The binding site on ClpS, the ATP-dependent Clp protease adapter protein of Thermosynechococcus vestitus, poses a mixed chemical problem. Aromatic and aliphatic side chains lie among amides and carboxylates, so a binder has to cover greasy surface without stranding polar groups away from water.

The target sequence is: MPSVVPQERQQVTRKHYPNYKVIVLNDDFNTFQHVAACLMKYIPNMTSDRAWELTNQVHYEGQAIVWVGPQEQAELYHEQLLRAGLTMAPLEPE

The starting minibinder, 66 residues long, is: GSEEEMERVERLLEMSIRIAKRRGKDHPEAIRRLEELRRELRASGGKNAREILEKAMEIMTEHFRV

Co-folded model of the target and the binder:
Amino acid sequence: MPSVVPQERQQVTRKHYPNYKVIVLNDDFNTFQHVAACLMKYIPNMTSDRAWELTNQVHYEGQAIVWVGPQEQAELYHEQLLRAGLTMAPLEPE
Amino acid sequence: GSEEEMERVERLLEMSIRIAKRRGKDHPEAIRRLEELRRELRASGGKNAREILEKAMEIMTEHFRV
């Protein structure tokens, strides 16, 4: 389940705690196996079933959100996946 | 249980088959192999679901890029 934004309807002064989405994009050079393996390696609590589901989604929909949470962790996972050769969208606040 | 795992793997196979069919004229063997895996999953009642998933992903890796 994705992280929940803690606010009900408004965030008038809460910019120091936004969650960030880590988003993998499709590409023409990574294999399905490499993408799934990277997700299992770097994203916490990533099962093989979920990794393959997300990898199919990346291909079929062009992108998938692979993690949502605090900015520091999102930056780390984003960088690790980039270094592993995945094509990544820029980090987005949720 | 094994019913829940079978359902997850079946959904994953269905998405893989959709991917293969979208590109299908270039990859008819991928479609055939994935559909055979779906039949095996259903016939076994999910008993070898993990192995079927692994084979499906080998097929996707052989035929497509992300």

The binder meets ClpS through its first helix, third helix and C-terminal tail. Each design mutates the parent sequence, meaning the best one so far. All structures and binding changes here are computational predictions, unconfirmed by measurement.

## Design 1: Thr61Lys

Thr61Lys is predicted to diminish binding sharply. On the binder's third helix, Thr61 rests against target Thr31 and Gln33 and hydrogen-bonds to the Gln33 backbone. The variant cannot be placed reliably, but a long, charged lysine probably cannot reproduce that close fit.

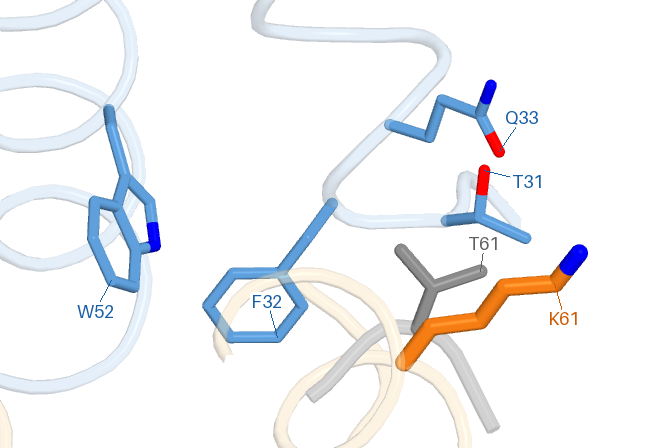
Thr61Lys near target Thr31 and Gln33, with the old side chain gray, the new one orange and target residues blue. Only one of the repeated predictions is pictured each time, with dashes for its possible hydrogen bonds; the text follows the consensus of the predictions, so the two can differ.

## Design 2: Arg22Ile + Leu53Val

With Arg22Ile + Leu53Val, predicted affinity decreases steeply. In the parent, first-helix Arg22 lies against target Tyr60, and third-helix Leu53 against target Asp49. The shorter replacements may not reach, though there is no dependable complex to check.

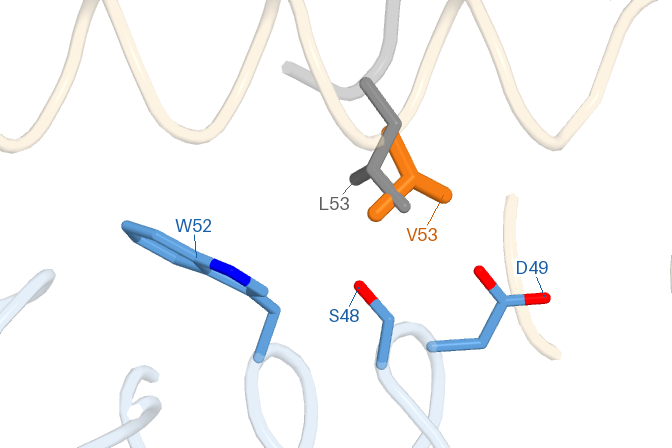
Leu53Val beside target Ser48, Asp49 and Trp52.

## Design 3: Ile19Lys + Arg50His

Ile19Lys + Arg50His is expected to be a much weaker binder, of uncertain orientation. Lysine brings charge to where binder Ile19 nestles among target Asn56, His59 and Tyr60. Histidine probably forfeits binder Arg50's salt bridge to target Asp49 and hydrogen bond to target Ser48.

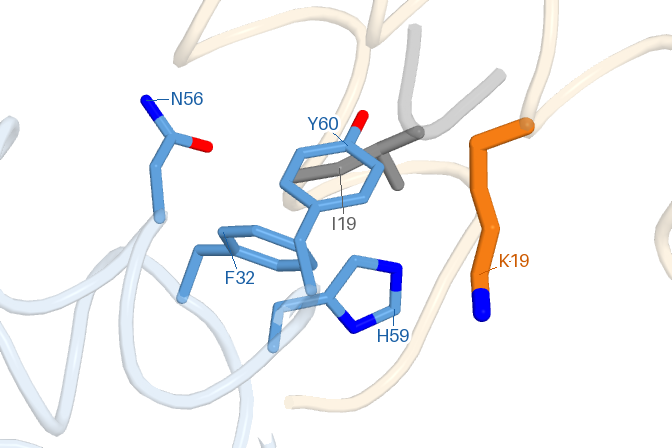
Ile19Lys among target Phe32, Asn56, His59 and Tyr60.

## Design 4: Met57Leu + Val66Gln

Met57Leu + Val66Gln underperforms badly in silico and finds no clear binding mode. Binder Met57 normally touches target Trp52, while the terminal Val66 tucks against target Asn26, Phe32, Val35 and Val58. That largely nonpolar pocket seems a poor home for glutamine, although leucine may share the blame.

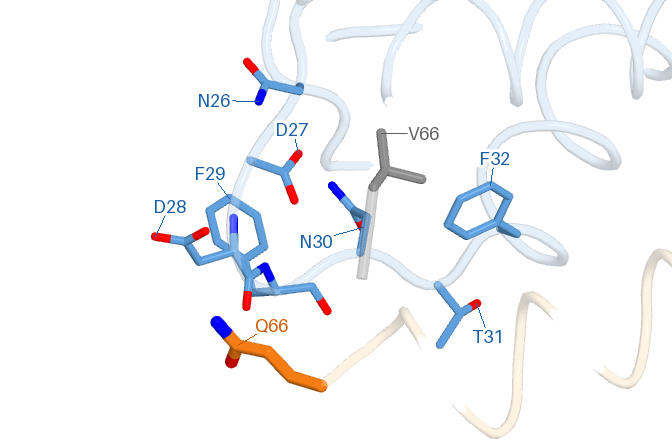
Val66Gln laid onto the parent's pose, near target Asn26, Asn30 and Phe32.

## Design 5: Ser16Asn + Thr61Leu

Ser16Asn + Thr61Leu brings a large decrease in predicted affinity, with no trustworthy structure. Both mutations alter hydrogen-bonding residues: binder Ser16 bonds to target Asn56, and binder Thr61 to the target backbone. Leucine's side chain has no polar group for that job.

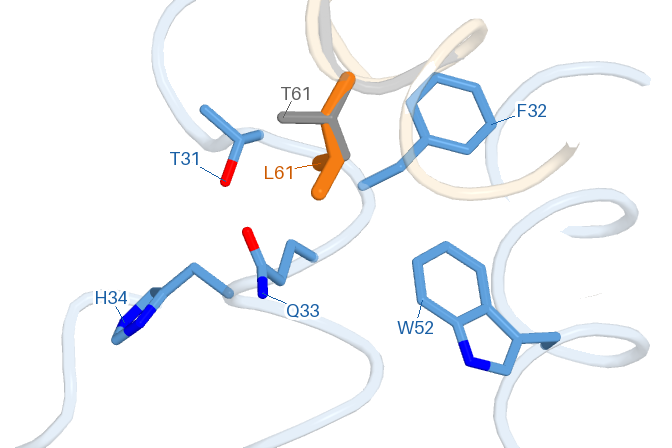
Thr61Leu overlaid on the parent's pose, beside target Thr31 and Gln33.

## Design 6: Ser16Glu + Met60Phe

Ser16Glu + Met60Phe is predicted to diminish binding greatly. Glutamate puts a charge beside target Asn56, and a rigid ring replaces the binder's flexible Met60 against target Phe32. Either could crowd the interface, but the modelled geometry is too uncertain to tell.

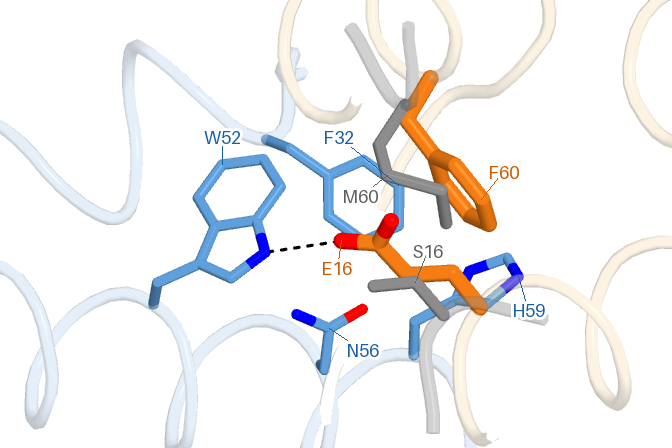
Met60Phe and Ser16Glu with target Phe32, Trp52, Asn56 and His59.

## Design 7: Arg18Lys + Ile19Ala + Val66Phe

Arg18Lys + Ile19Ala + Val66Phe is expected to bind far more weakly, and its placement is unresolved. Binder Arg18 and Ile19 both touch target Tyr60 in the parent. Alanine removes nonpolar surface there, while phenylalanine may fit poorly in the terminal valine's pocket.

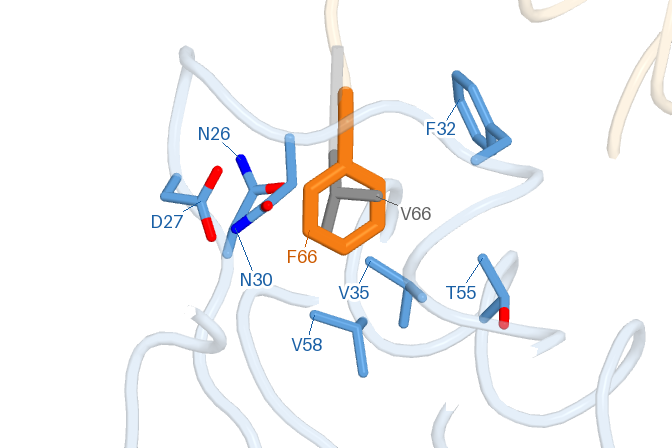
Val66Phe among target Asn26, Phe32, Val35 and Val58.

## Design 8: Arg18Met + Arg65Gln

Arg18Met + Arg65Gln underperforms in silico. Methionine still touches target Tyr60. In the tail, glutamine retains target Asp28, Phe29 and a backbone hydrogen bond to His59, but loses target Thr31, and binder Val66 loses target Asn26. Removing positive charge beside an aspartate may also hurt.

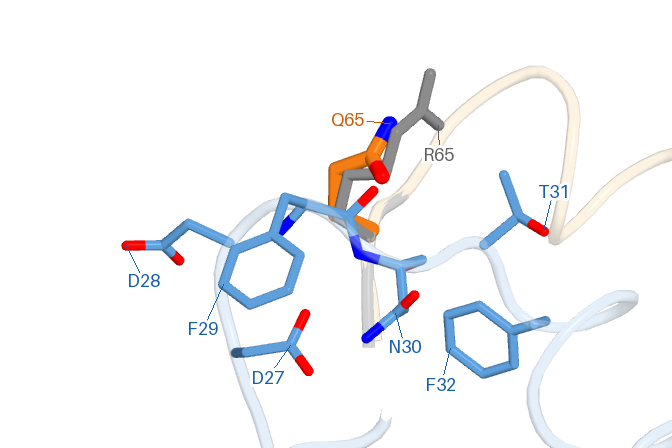
Arg65Gln beside target Asp28, Phe29 and Thr31.

## Design 9: Leu12Arg + Ser16Thr

For Leu12Arg + Ser16Thr, predicted affinity decreases markedly. Binder Leu12 lies against target Glu53, so arginine could in principle form a salt bridge, yet no convincing complex emerges. Its bulk, or threonine's branching beside target Asn56, may unseat the first helix.

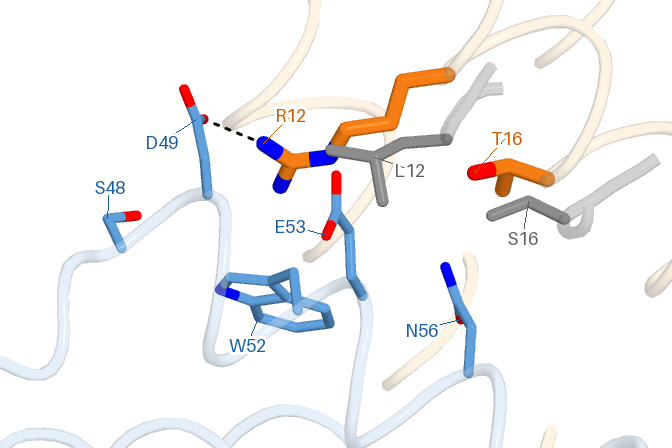
Leu12Arg and Ser16Thr near target Trp52, Glu53 and Asn56.

## Design 10: Ser16His + Thr61Glu + Phe64Val

Ser16His + Thr61Glu + Phe64Val falls far behind the parent in silico, without a reliable pose. The hydroxyls that bond to target Asn56 and Gln33 disappear, as does the binder's aromatic contact with target Phe32. Their separate costs cannot be untangled.

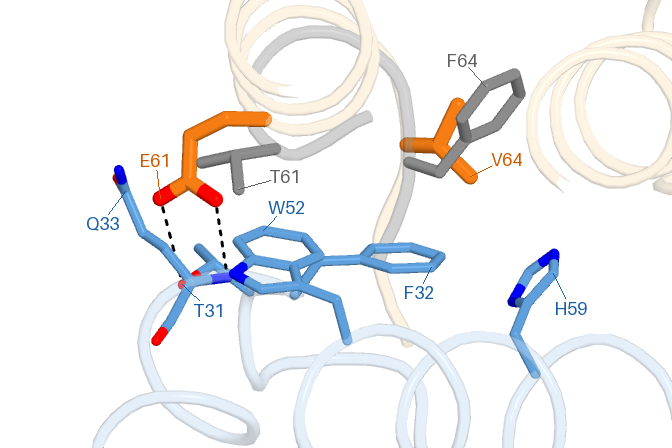
Thr61Glu and Phe64Val near target Thr31, Phe32 and Gln33.

## Design 11: Arg50Asn + Met57Trp

Arg50Asn + Met57Trp is expected to be a weaker binder. Tryptophan reaches target Phe32 and Asn56 as well as Trp52. However, asparagine gives up the bonds to target Ser48 and Asp49, and binder Thr61 no longer nestles against target Gln33. The added surface apparently fails to cover those losses.

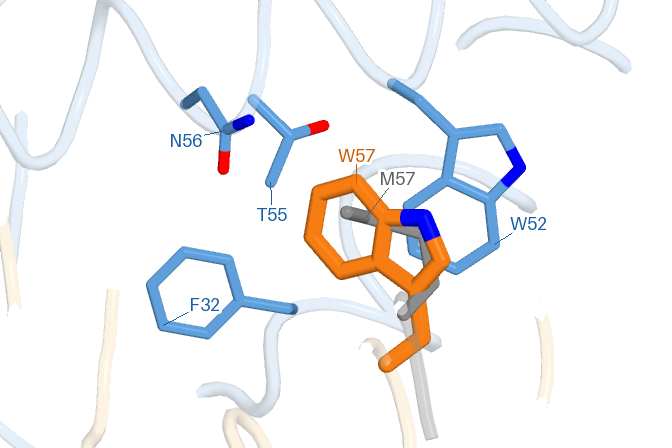
Met57Trp with target Phe32, Trp52 and Asn56.

## Design 12: Arg18Ala + Leu53Phe

Arg18Ala + Leu53Phe is predicted to boost binding and becomes the parent sequence. Where leucine met only target Asp49, phenylalanine also covers Ser48 and Trp52, and alanine still touches target Tyr60. The new contact between aromatic residues is a plausible cause, though neither mutation is tested alone.

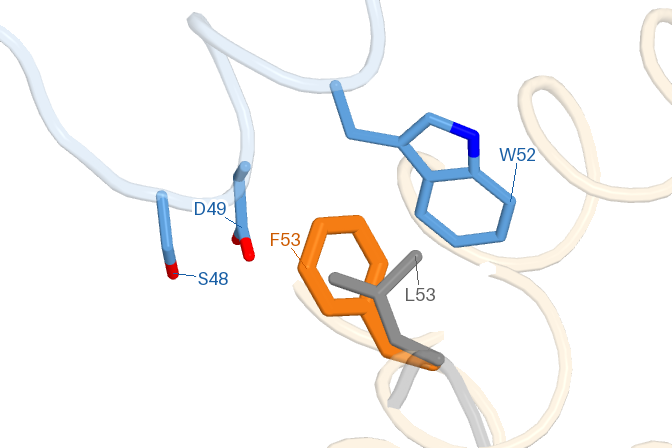
Leu53Phe beside target Ser48, Asp49 and Trp52.

## Design 13: Leu12Ile + Lys55Arg

With Leu12Ile + Lys55Arg, predicted affinity increases, and both mutations carry forward. The binder's side chain at position 12 shifts from target Trp52 to Asp49 and Glu53, while binder Ala18 slips off target Tyr60. Neither residue at binder position 55 makes lasting contact. The contacts do not clearly explain the gain.

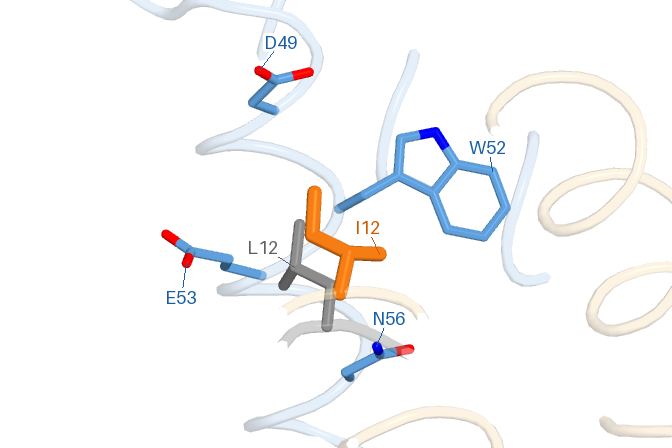
Leu12Ile near target Asp49, Trp52 and Glu53.

## Design 14: Phe53Ile + Thr61Ile

Phe53Ile + Thr61Ile is predicted to diminish binding severely, leaving the complex ill-defined. One mutation removes the ring beside target Trp52. The other keeps threonine's branching but drops the hydroxyl that bonds to the target's Gln33 backbone. Either loss could matter.

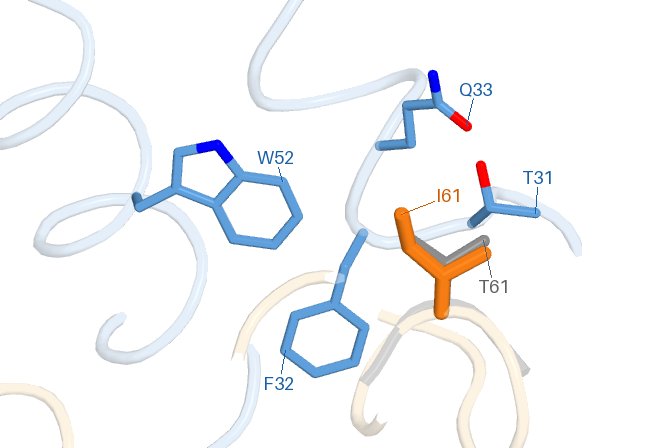
Thr61Ile near target Thr31, Phe32 and Gln33.

## Design 15: Met57Ala

Met57Ala outperforms the parent in silico and is kept. Alanine still touches target Trp52, and binder Met15 gains contact with target Tyr60. This lone mutation earns the credit, perhaps because a small side chain lets the helices settle better around the bulky tryptophan.

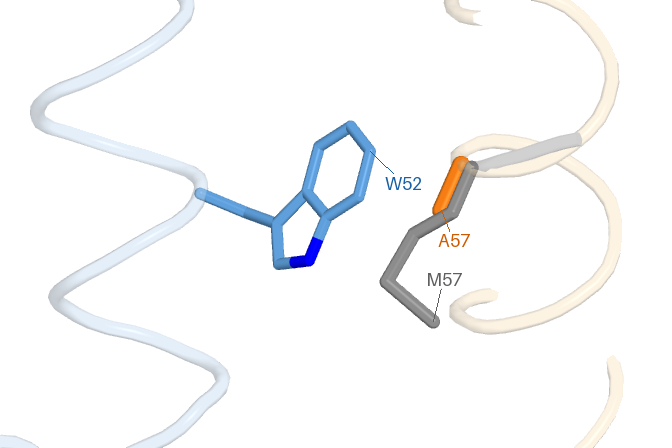
Met57Ala beside target Trp52.

## Design 16: Arg22Val + Met60Phe

Arg22Val + Met60Phe is expected to be a far weaker binder and cannot be positioned with confidence. Binder Arg22 now hydrogen-bonds to both the backbone and side chain of target Tyr60, which valine's side chain cannot do. Phenylalanine opposite target Phe32 is again suspect, but again not isolated.

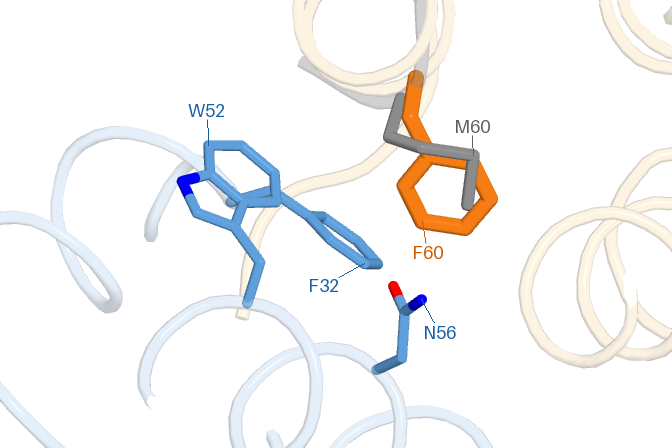
Met60Phe laid onto the parent's pose, with target Phe32, Trp52 and Asn56.

## Design 17: Ser2Arg + Ser16Gln + Asp26Glu

Ser2Arg + Ser16Gln + Asp26Glu is predicted to boost binding, and all three join the parent sequence. The contacts offer little explanation. Binder positions 2 and 26 do not engage ClpS, and glutamine trades serine's hydrogen bond for a light brush with target Trp52 and Asn56. Hydrogen bonds from the binder's Ile12 backbone to target Asn56 and from binder Arg50 to target Ser48 also vanish.

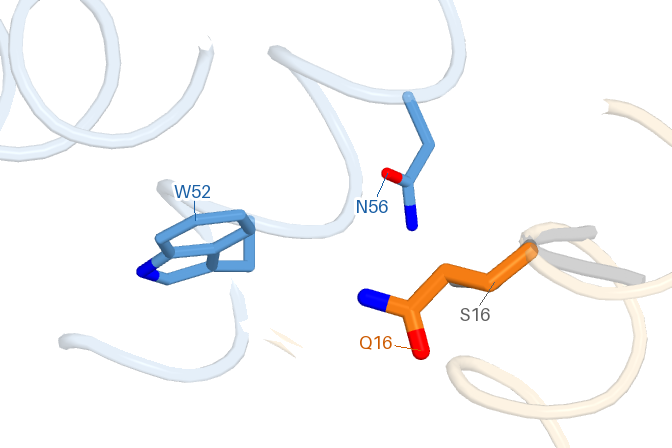
Ser16Gln near target Trp52 and Asn56.

## Design 18: Arg8Glu + Phe53Trp

With Arg8Glu + Phe53Trp, predicted affinity decreases sharply. The first-helix charge reversal breaks a salt bridge to target Asp49 and probably adds repulsion. Tryptophan keeps target Ser48 and Trp52 but loses Asp49. Binder Ile12 and Ile19 also part from target Glu53 and Phe32, respectively.

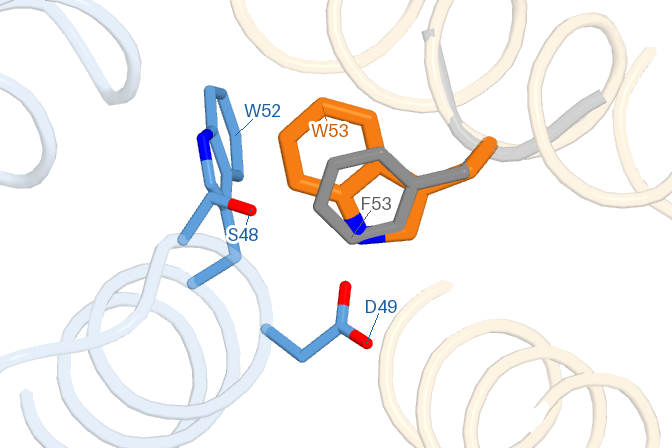
Phe53Trp beside target Ser48, Asp49 and Trp52.

## What ClpS wants from a binder

Design 17 is the best overall and far outperforms the start in silico. It carries Ser2Arg + Leu12Ile + Ser16Gln + Arg18Ala + Asp26Glu + Leu53Phe + Lys55Arg + Met57Ala.

Its sequence is: GREEEMERVERILEMQIAIAKRRGKEHPEAIRRLEELRRELRASGGKNAREIFERAAEIMTEHFRV

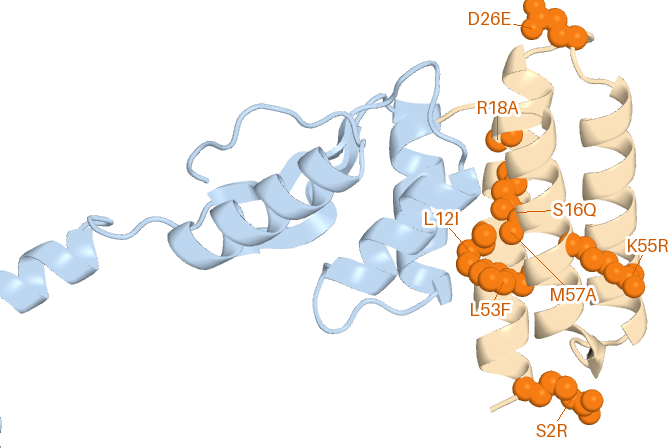
The final complex, with the target pale blue, the binder pale orange and side chains that differ from the start as orange spheres.

The predictions favor positive charge facing the target's acidic helix: binder Arg8 and Arg50 pair with target Asp49, and binder Arg11 with target Glu53. Around target Trp52, they favor phenylalanine at binder position 53 and a small alanine at 57. Binder Met15, Ile19 and Arg22 gather around target Tyr60, while the binder's nonpolar Ile19, Met60 and Phe64 cover target Phe32.

They also favor keeping binder Thr61 for its hydrogen bond, Arg65 against the target loop, and Val66 in its pocket, with its backbone bonded to target Asn30 and His59.

The clearest thing to avoid is lysine at binder position 61. Combined mutations also argue, less directly, against an acid at binder position 8, charge or truncation at 19, losing arginine at 22 or 50, phenylalanine at 60, and a polar or bulky residue at 66.